Side-chain replacements in a minibinder against ZipA

The target is the cell division protein ZipA from Pseudomonadota, possibly a single domain of it: MAQEFKAPDMIVTVRLTGRGSATFGGESLLLALQAEGLRHGQFGIFHRHDSADEAQVLFSVASLAEPGSFDLSSMSAMRFPGVSIFLTIPGPRDALTAFDAMLSTAHALATSLDGELLDEHGSRLSIQRERFLREEVIQLRHRRPAS

The starting binder has 66 residues: SVDALFQKYEVEAIISAIIFLFERQEILKKLSTPEEEQKLKDLEERFKKKLERFDKIFKELEKLRQ

Structure prediction before any mutation:
């Protein structure tokens, strides 16, 4: 039985880059992602799964370098300009909890890797911008959940 | 399955858009020569072609769902 497919209403993303022109070493990036509970999986990217429901992806991490996926066999020897940390709505059953977890993880990764968080426009991710994005997520929660 | 293919290509489209926006911003920060202007034009055309391909794929998958 085919399931109905719908494009997401919203994609929430933040970027983690090195300061200035710095890149991340692949080994450091891999270890930081793993320390934050992210696992490499579907589509060759990292995912944070809900501990109560492993089928539920809360948010994901893609490379900012083409093609966006990670090859674990070579990752430790590579350098990365940054990553995108993102979720979709509809997506997680509790989008606001997933969003808060995503931002918490983003800040932890930035600290661990001595990087910068940027919004989707490439500007520094301010507390005001975080609050705006959170309000967008709240507004979309009042719509029907993903089916 | 058809649903698995929808999910695959939706994720690929999202990742492609993320990379495009990042690369575009990096070029715009340093836009100072005709070479950099051409790089921006080339990037935008490549992304446009990717979007057209994704659109065709989604239309074909929709036919299979019906």

The binder's first helix lies across target strands bearing Ile11, Arg15, Ile45, Ala62, Ser84 and Phe86, flanked by loop residues such as Phe5, Phe43, Leu64 and Glu66. All structures and binding effects here are computed, and none is measured. Each variant is made from, and compared with, the parent, meaning the best design so far. Replacements are always in the binder.

1. What does changing glutamate 23 to tyrosine do to target engagement? Prediction: Probably weaker engagement. Glu23, on the first helix, sits near the target's Glu66, and tyrosine would remove that pairing of like charges. Yet the variant has no reliable modelled pose, so contacts cannot explain the setback. The parent stays.

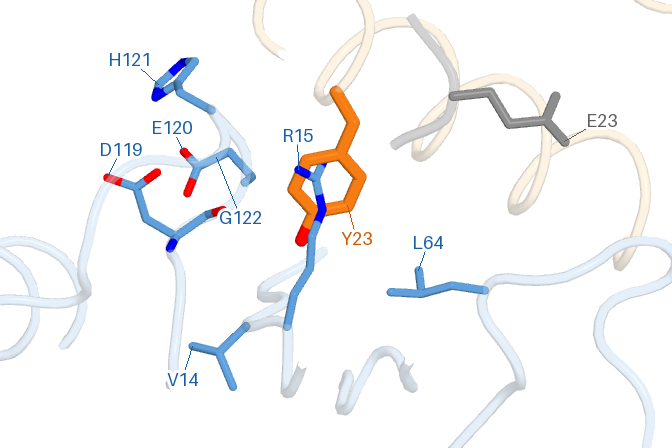
Glutamate 23 to tyrosine, laid onto the parent's pose near target Arg15, Leu64 and His121, with the old side chain gray, the new one orange and target residues blue. Throughout, dashed lines are the polar contacts of just the one model drawn; the text follows the consensus of the predictions, so the two can differ.

2. Does the glutamine 25 to arginine variant bind less or more avidly than the parent? Prediction: Less avidly. Gln25, late in the first helix, rests against target His121 and hydrogen bonds to its backbone. With arginine the binder cannot be placed with confidence, leaving the cause open. Glutamine remains.

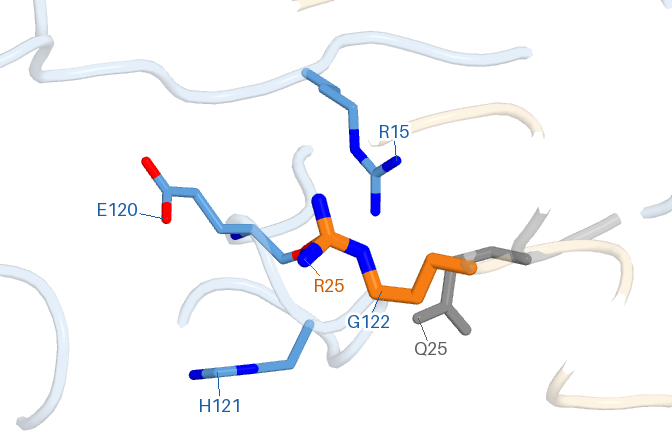
Glutamine 25 to arginine, with target Arg15, Glu120, His121 and Gly122.

3. Will the target be bound less tightly after changing glutamate 10 to phenylalanine? Prediction: No, far more tightly. Glu10, in the first helix, meets only target Phe5, whereas the new ring also reaches Pro8 and Ile11. This greasy patch plausibly suits an aromatic ring better than a charge. Binder Asp3 also settles against target Glu4 and Phe5, hydrogen bonding to the latter's backbone. This variant becomes the parent.

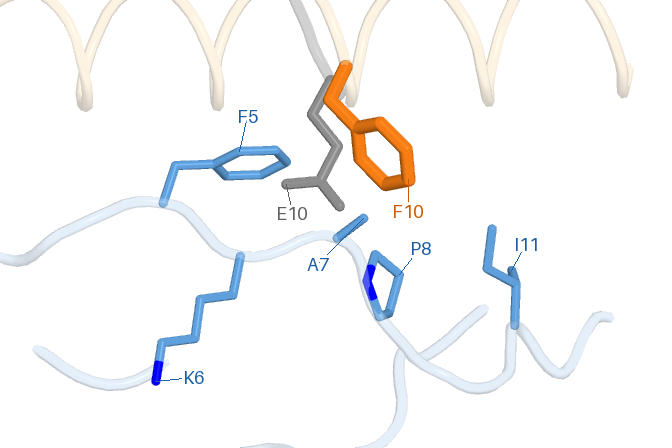
Glutamate 10 to phenylalanine, with target Phe5, Pro8 and Ile11.

4. How does engagement respond to changing glutamine 25 to tyrosine? Prediction: Probably much weaker engagement. In this parent, Gln25 hydrogen bonds to target Arg15 and the His121 backbone. Tyrosine trades these for packing and a backbone hydrogen bond at Gly122, while binder Phe10 loses touch with target Ile11. The rigid ring may disturb how the whole helix sits, and it is not kept.

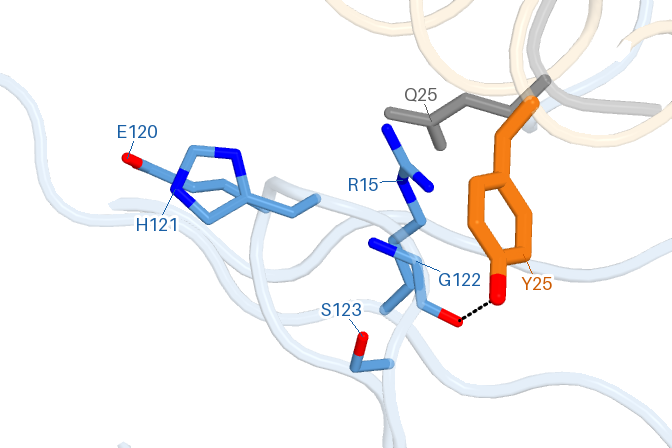
Glutamine 25 to tyrosine, with target Arg15, His121 and Gly122.

5. Is binding less or more avid with isoleucine 15 changed to glutamate? Prediction: Far less avid. Binder Ile15, in the middle of the first helix, nestles against target Ile45, Ala62 and Gly68. The variant yields no dependable pose, but a likely reason is the cost of stripping water from a charge on this nonpolar surface. Isoleucine stays.

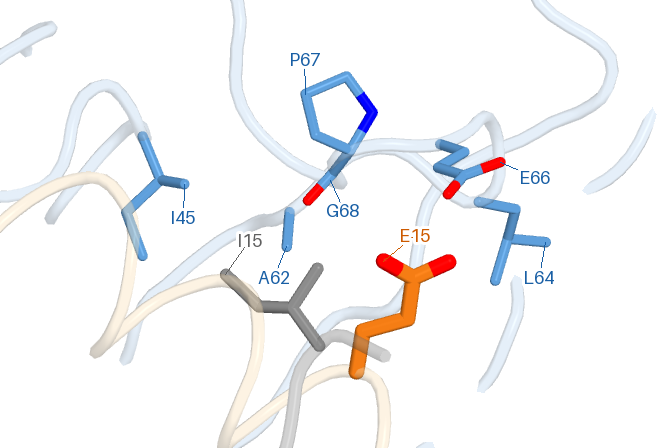
Isoleucine 15 to glutamate, with target Ile45, Ala62 and Gly68.

6. Does changing isoleucine 18 to asparagine loosen the hold on the target? Prediction: No, it tightens it. Ile18 lies over the target's strands at Ser84 and Phe86, and asparagine keeps only Ser84. Binder Phe22 shifts from target Arg15 to Thr17, Glu23 is no longer close to target Glu66, and Gln25 gives up its bond to target His121. The gain may reflect this resettling, or a polar group suiting the serine's surroundings. Asn18 is carried forward.

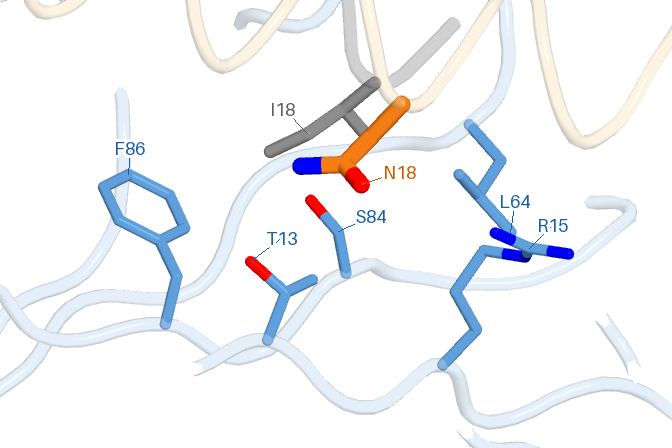
Isoleucine 18 to asparagine, with target Thr13, Arg15, Ser84 and Phe86.

7. What follows for engagement from changing leucine 21 to glutamine? Prediction: Probably no real change. Both side chains only graze target Arg15 and Glu120, so this first-helix position seems peripheral. A new hydrogen bond from binder Asn18 to target Arg15 brings no evident benefit, and the parent stays.

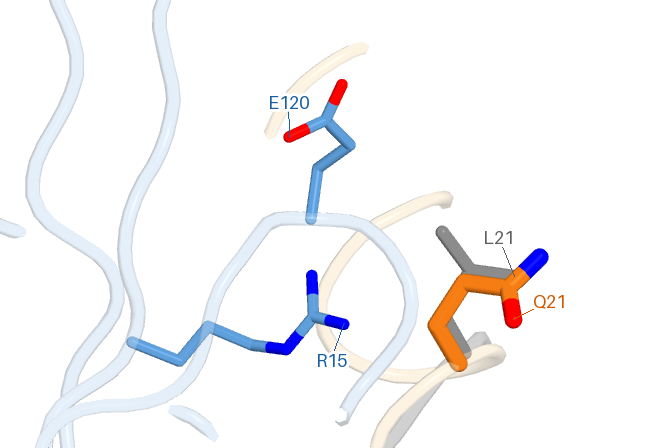
Leucine 21 to glutamine, with target Arg15 and Glu120.

8. Would the aspartate 3 to asparagine variant bind less or more avidly than the parent? Prediction: About equally avidly. Near the binder's N-terminus, asparagine keeps aspartate's contact with target Glu4 and its hydrogen bond to the Phe5 backbone. It adds a bond to the Gln3 backbone but stops packing against Phe5, and binder Arg65 meets target Glu4. Either side chain can bond to backbone, so the charge appears dispensable. Asp3 remains.

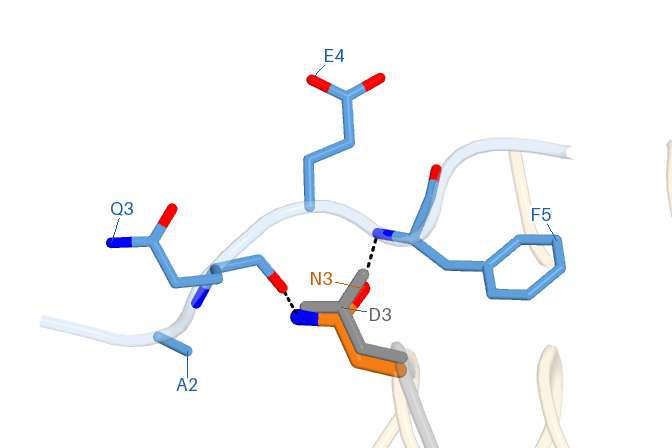
Aspartate 3 to asparagine, with target Gln3, Glu4 and Phe5.

9. Will the target be held less tightly after changing phenylalanine 22 to glutamine? Prediction: No, about as tightly. The ring, on the first helix, touches target Thr17, Leu64 and Pro81. Glutamine keeps Leu64 and hydrogen bonds to Arg15, perhaps making up for the lost packing. The parent is unchanged.

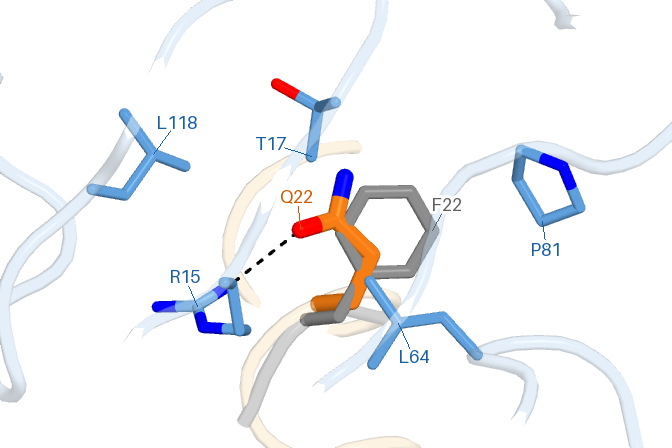
Phenylalanine 22 to glutamine, with target Arg15, Thr17, Leu64 and Pro81.

10. What is the consequence of changing asparagine 18 to glutamate, glutamine 25 to arginine and serine 32 to lysine together? Prediction: Probably stronger engagement. Where Asn18 only touches target Ser84, the longer, charged Glu18 packs against and hydrogen bonds to both Thr13 and Ser84, and forms a salt bridge with Arg15. Gln25 by now only skims the target, while Arg25 lies against Leu118 and Gly122 and bonds to the Gly122 backbone. Position 32, in a binder loop, makes no lasting contact either way. This variant cannot divide the credit, and all three replacements enter the parent.

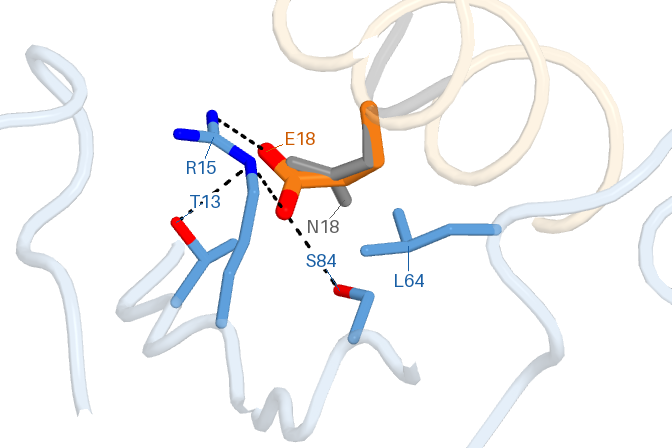
Asparagine 18 to glutamate, with target Thr13, Arg15 and Ser84.

11. Does changing glutamine 7 to methionine make binding less or more avid? Prediction: Neither, it is about equally avid. Both residues, early in the first helix, lie against target Phe5 and Phe43. Their similar length and flexibility may matter more than polarity. Gln7 stays.

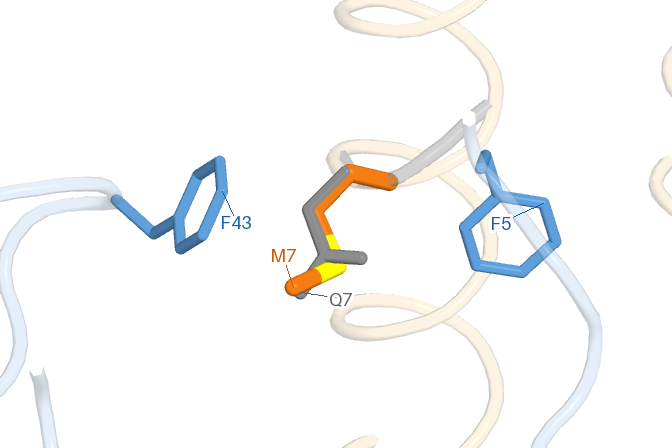
Glutamine 7 to methionine, with target Phe5 and Phe43.

12. Is the target bound less tightly once glutamate 18 is changed to proline? Prediction: Yes, less tightly. Proline touches target Ser84 but forfeits the hydrogen bonds and the salt bridge to Arg15, and it may also strain the helix. Binder Arg25 leaves target Leu118 and bonds to the His121 backbone, while Glu23 again approaches target Glu66. Glutamate is retained.

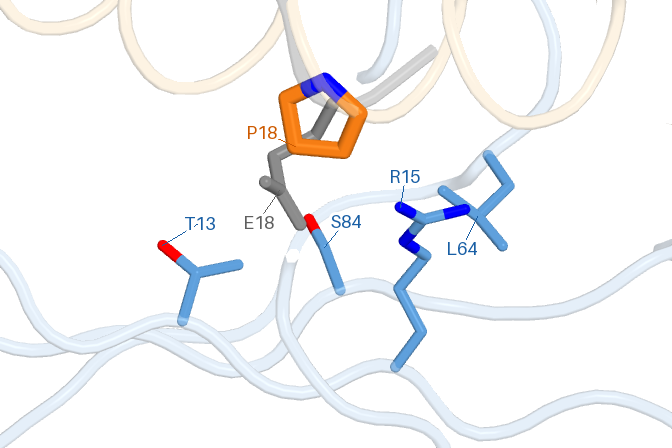
Glutamate 18 to proline, with target Thr13, Arg15 and Ser84.

13. How is engagement affected by changing glutamine 7 to arginine, phenylalanine 10 to tyrosine and glutamate 18 to glutamine? Prediction: Probably weaker engagement. Arg7 keeps target Phe5, loses Phe43 and bonds to the Gln3 backbone, and Tyr10 preserves the contacts of Phe10. Gln18 still touches target Thr13 and Ser84, but without hydrogen bonds or the salt bridge. Binder Ile15 gains target Phe86, Arg25 loses target Leu118, and Glu23 nears target Glu66. Position 18 is a plausible cause, though this variant does not isolate it. None of the replacements is kept.

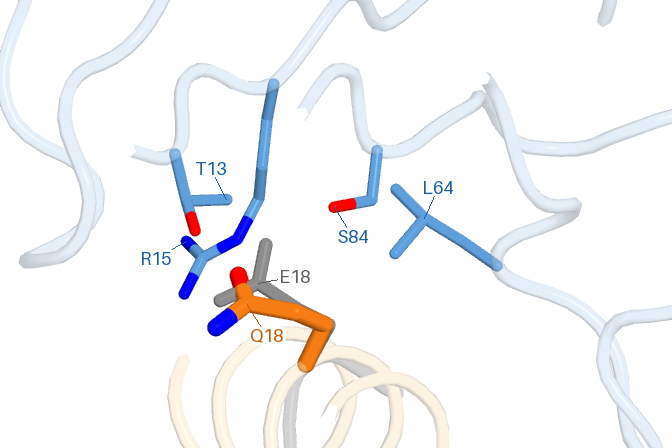
Glutamate 18 to glutamine within the combined variant, with target Thr13, Arg15 and Ser84.

14. Compared with the parent, does the glutamate 18 to leucine variant bind less or more avidly? Prediction: Less avidly. Leucine covers target Thr13 and Ser84 and reaches Phe86, but it can form neither side-chain hydrogen bonds nor a salt bridge. Among other shifts, binder Phe10 loses target Ile11, Phe22 moves from target Thr17 to Arg15, and Arg25 loses target Leu118. Extra nonpolar contact apparently cannot repay the polar losses, so Glu18 stays.

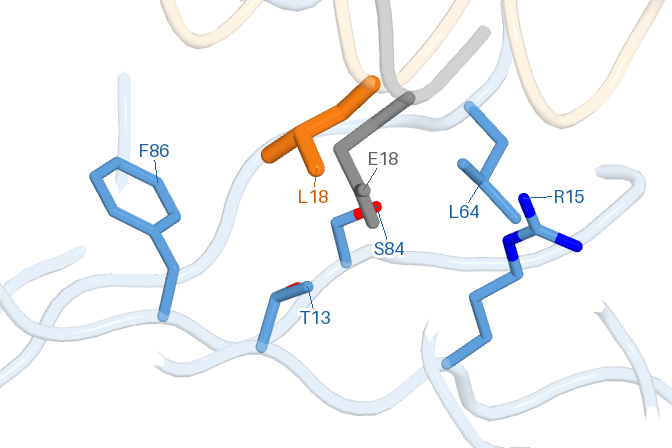
Glutamate 18 to leucine, with target Thr13, Arg15, Ser84 and Phe86.

15. Will the hold be looser after changing phenylalanine 6 to proline, isoleucine 19 to phenylalanine and arginine 25 to methionine? Prediction: Yes, far looser. Pro6 still meets target Phe5, but binder Asp3 loses its grip on target Glu4 and Phe5, perhaps because proline distorts the start of the helix. Phe19 keeps target Glu66 and loses Leu64, while Met25 finds no stable partner. A new salt bridge from binder Arg46 to target Glu66 does not rescue the design. The blame cannot be assigned to one replacement, and the parent stays.

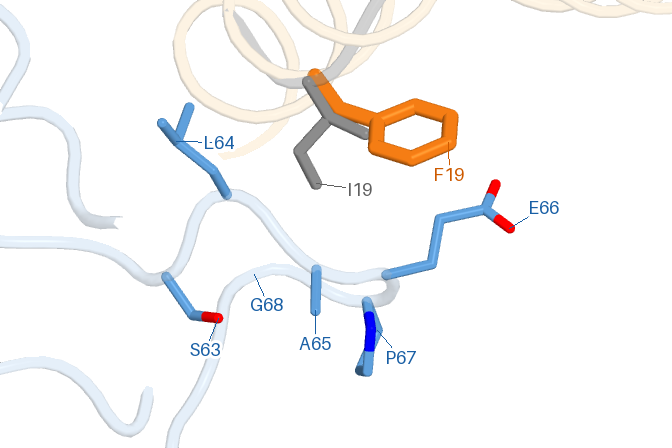
Isoleucine 19 to phenylalanine, with target Leu64, Glu66 and Pro67.

16. What does changing glutamate 18 to glutamine, on its own, do to engagement? Prediction: Probably weaker engagement. Glutamine has nearly the same shape and keeps the packing against target Thr13 and Ser84, but the hydrogen bonds and the Arg15 salt bridge disappear. Binder Arg25 also slips off target Leu118. This comparison points to the negative charge as what suits position 18, and glutamate remains.

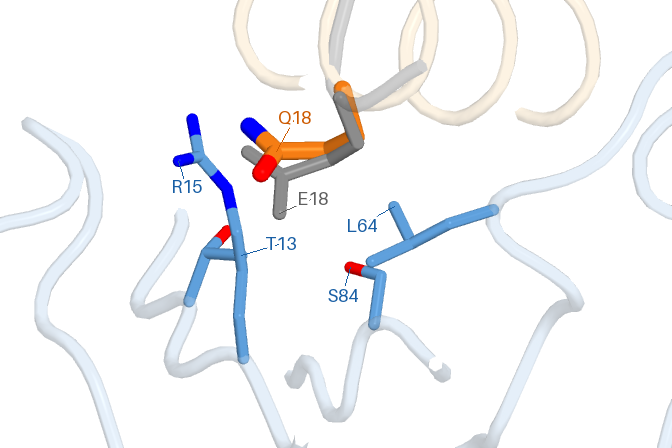
Glutamate 18 to glutamine alone, with target Thr13, Arg15 and Ser84.

17. Is the leucine 21 to phenylalanine variant a less or more avid binder than the parent? Prediction: About equally avid. Leu21 now rests on target Arg15, which the larger ring only brushes. As with glutamine here, little seems to depend on this side chain. Leucine stays.

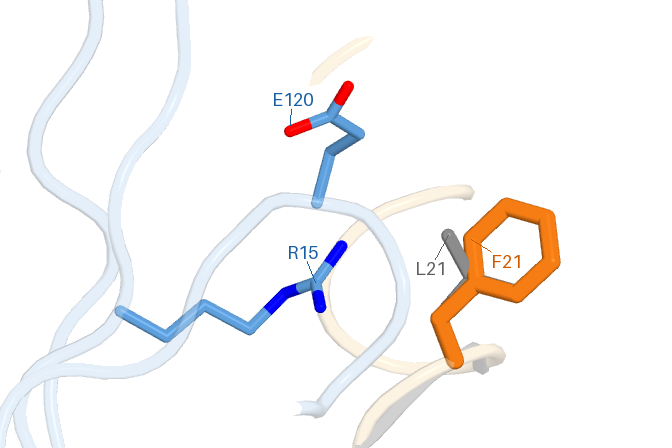
Leucine 21 to phenylalanine, with target Arg15 and Glu120.

18. Will the target be bound less tightly after changing arginine 25 to asparagine? Prediction: No, about as tightly. The short asparagine loses target Leu118 and the backbone hydrogen bond, and hardly reaches Gly122. The arginine's contacts therefore seem to add little, which favors Glu18 as the main source of the gain in variant 10. The parent stays.

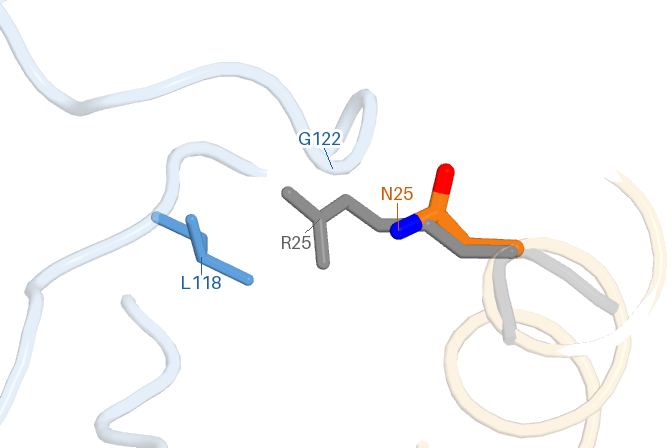
Arginine 25 to asparagine, with target Leu118 and Gly122.

The best design overall is variant 10, which has a confidently modelled interface and is predicted to bind far better than the start. It carries glutamate 10 to phenylalanine, isoleucine 18 to glutamate, glutamine 25 to arginine and serine 32 to lysine.

Its sequence is: SVDALFQKYFVEAIISAEIFLFERREILKKLKTPEEEQKLKDLEERFKKKLERFDKIFKELEKLRQ

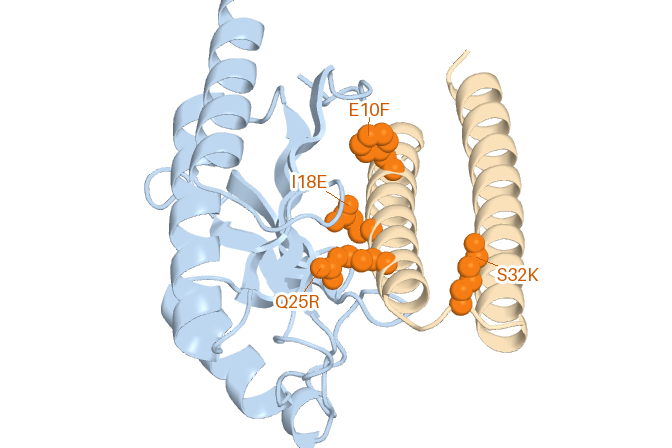
The final complex, with the target pale blue, the binder pale orange and the side chains that differ from the start as orange spheres.

What does this target want from a binder? The predictions favor a helix with an aromatic ring at position 10, against target Phe5, Pro8 and Ile11, and a nonpolar side chain at 15, against target Ile45, Ala62 and Gly68. At 18 they favor glutamate, which pairs with target Arg15 and hydrogen bonds to Thr13 and Ser84. Binder Val11, Ile14 and Ile19 supply further packing, though none is tested alone. Positions 3, 7, 21 and 22 tolerate the single replacements tried.

The predictions argue against glutamate at 15, against trading Glu18 for glutamine, leucine or proline, and against tyrosine at 23 or 25. Position 25 otherwise depends on its setting: arginine is unfavorable in the starting binder, but in the final one it is accommodated and does about as well as asparagine.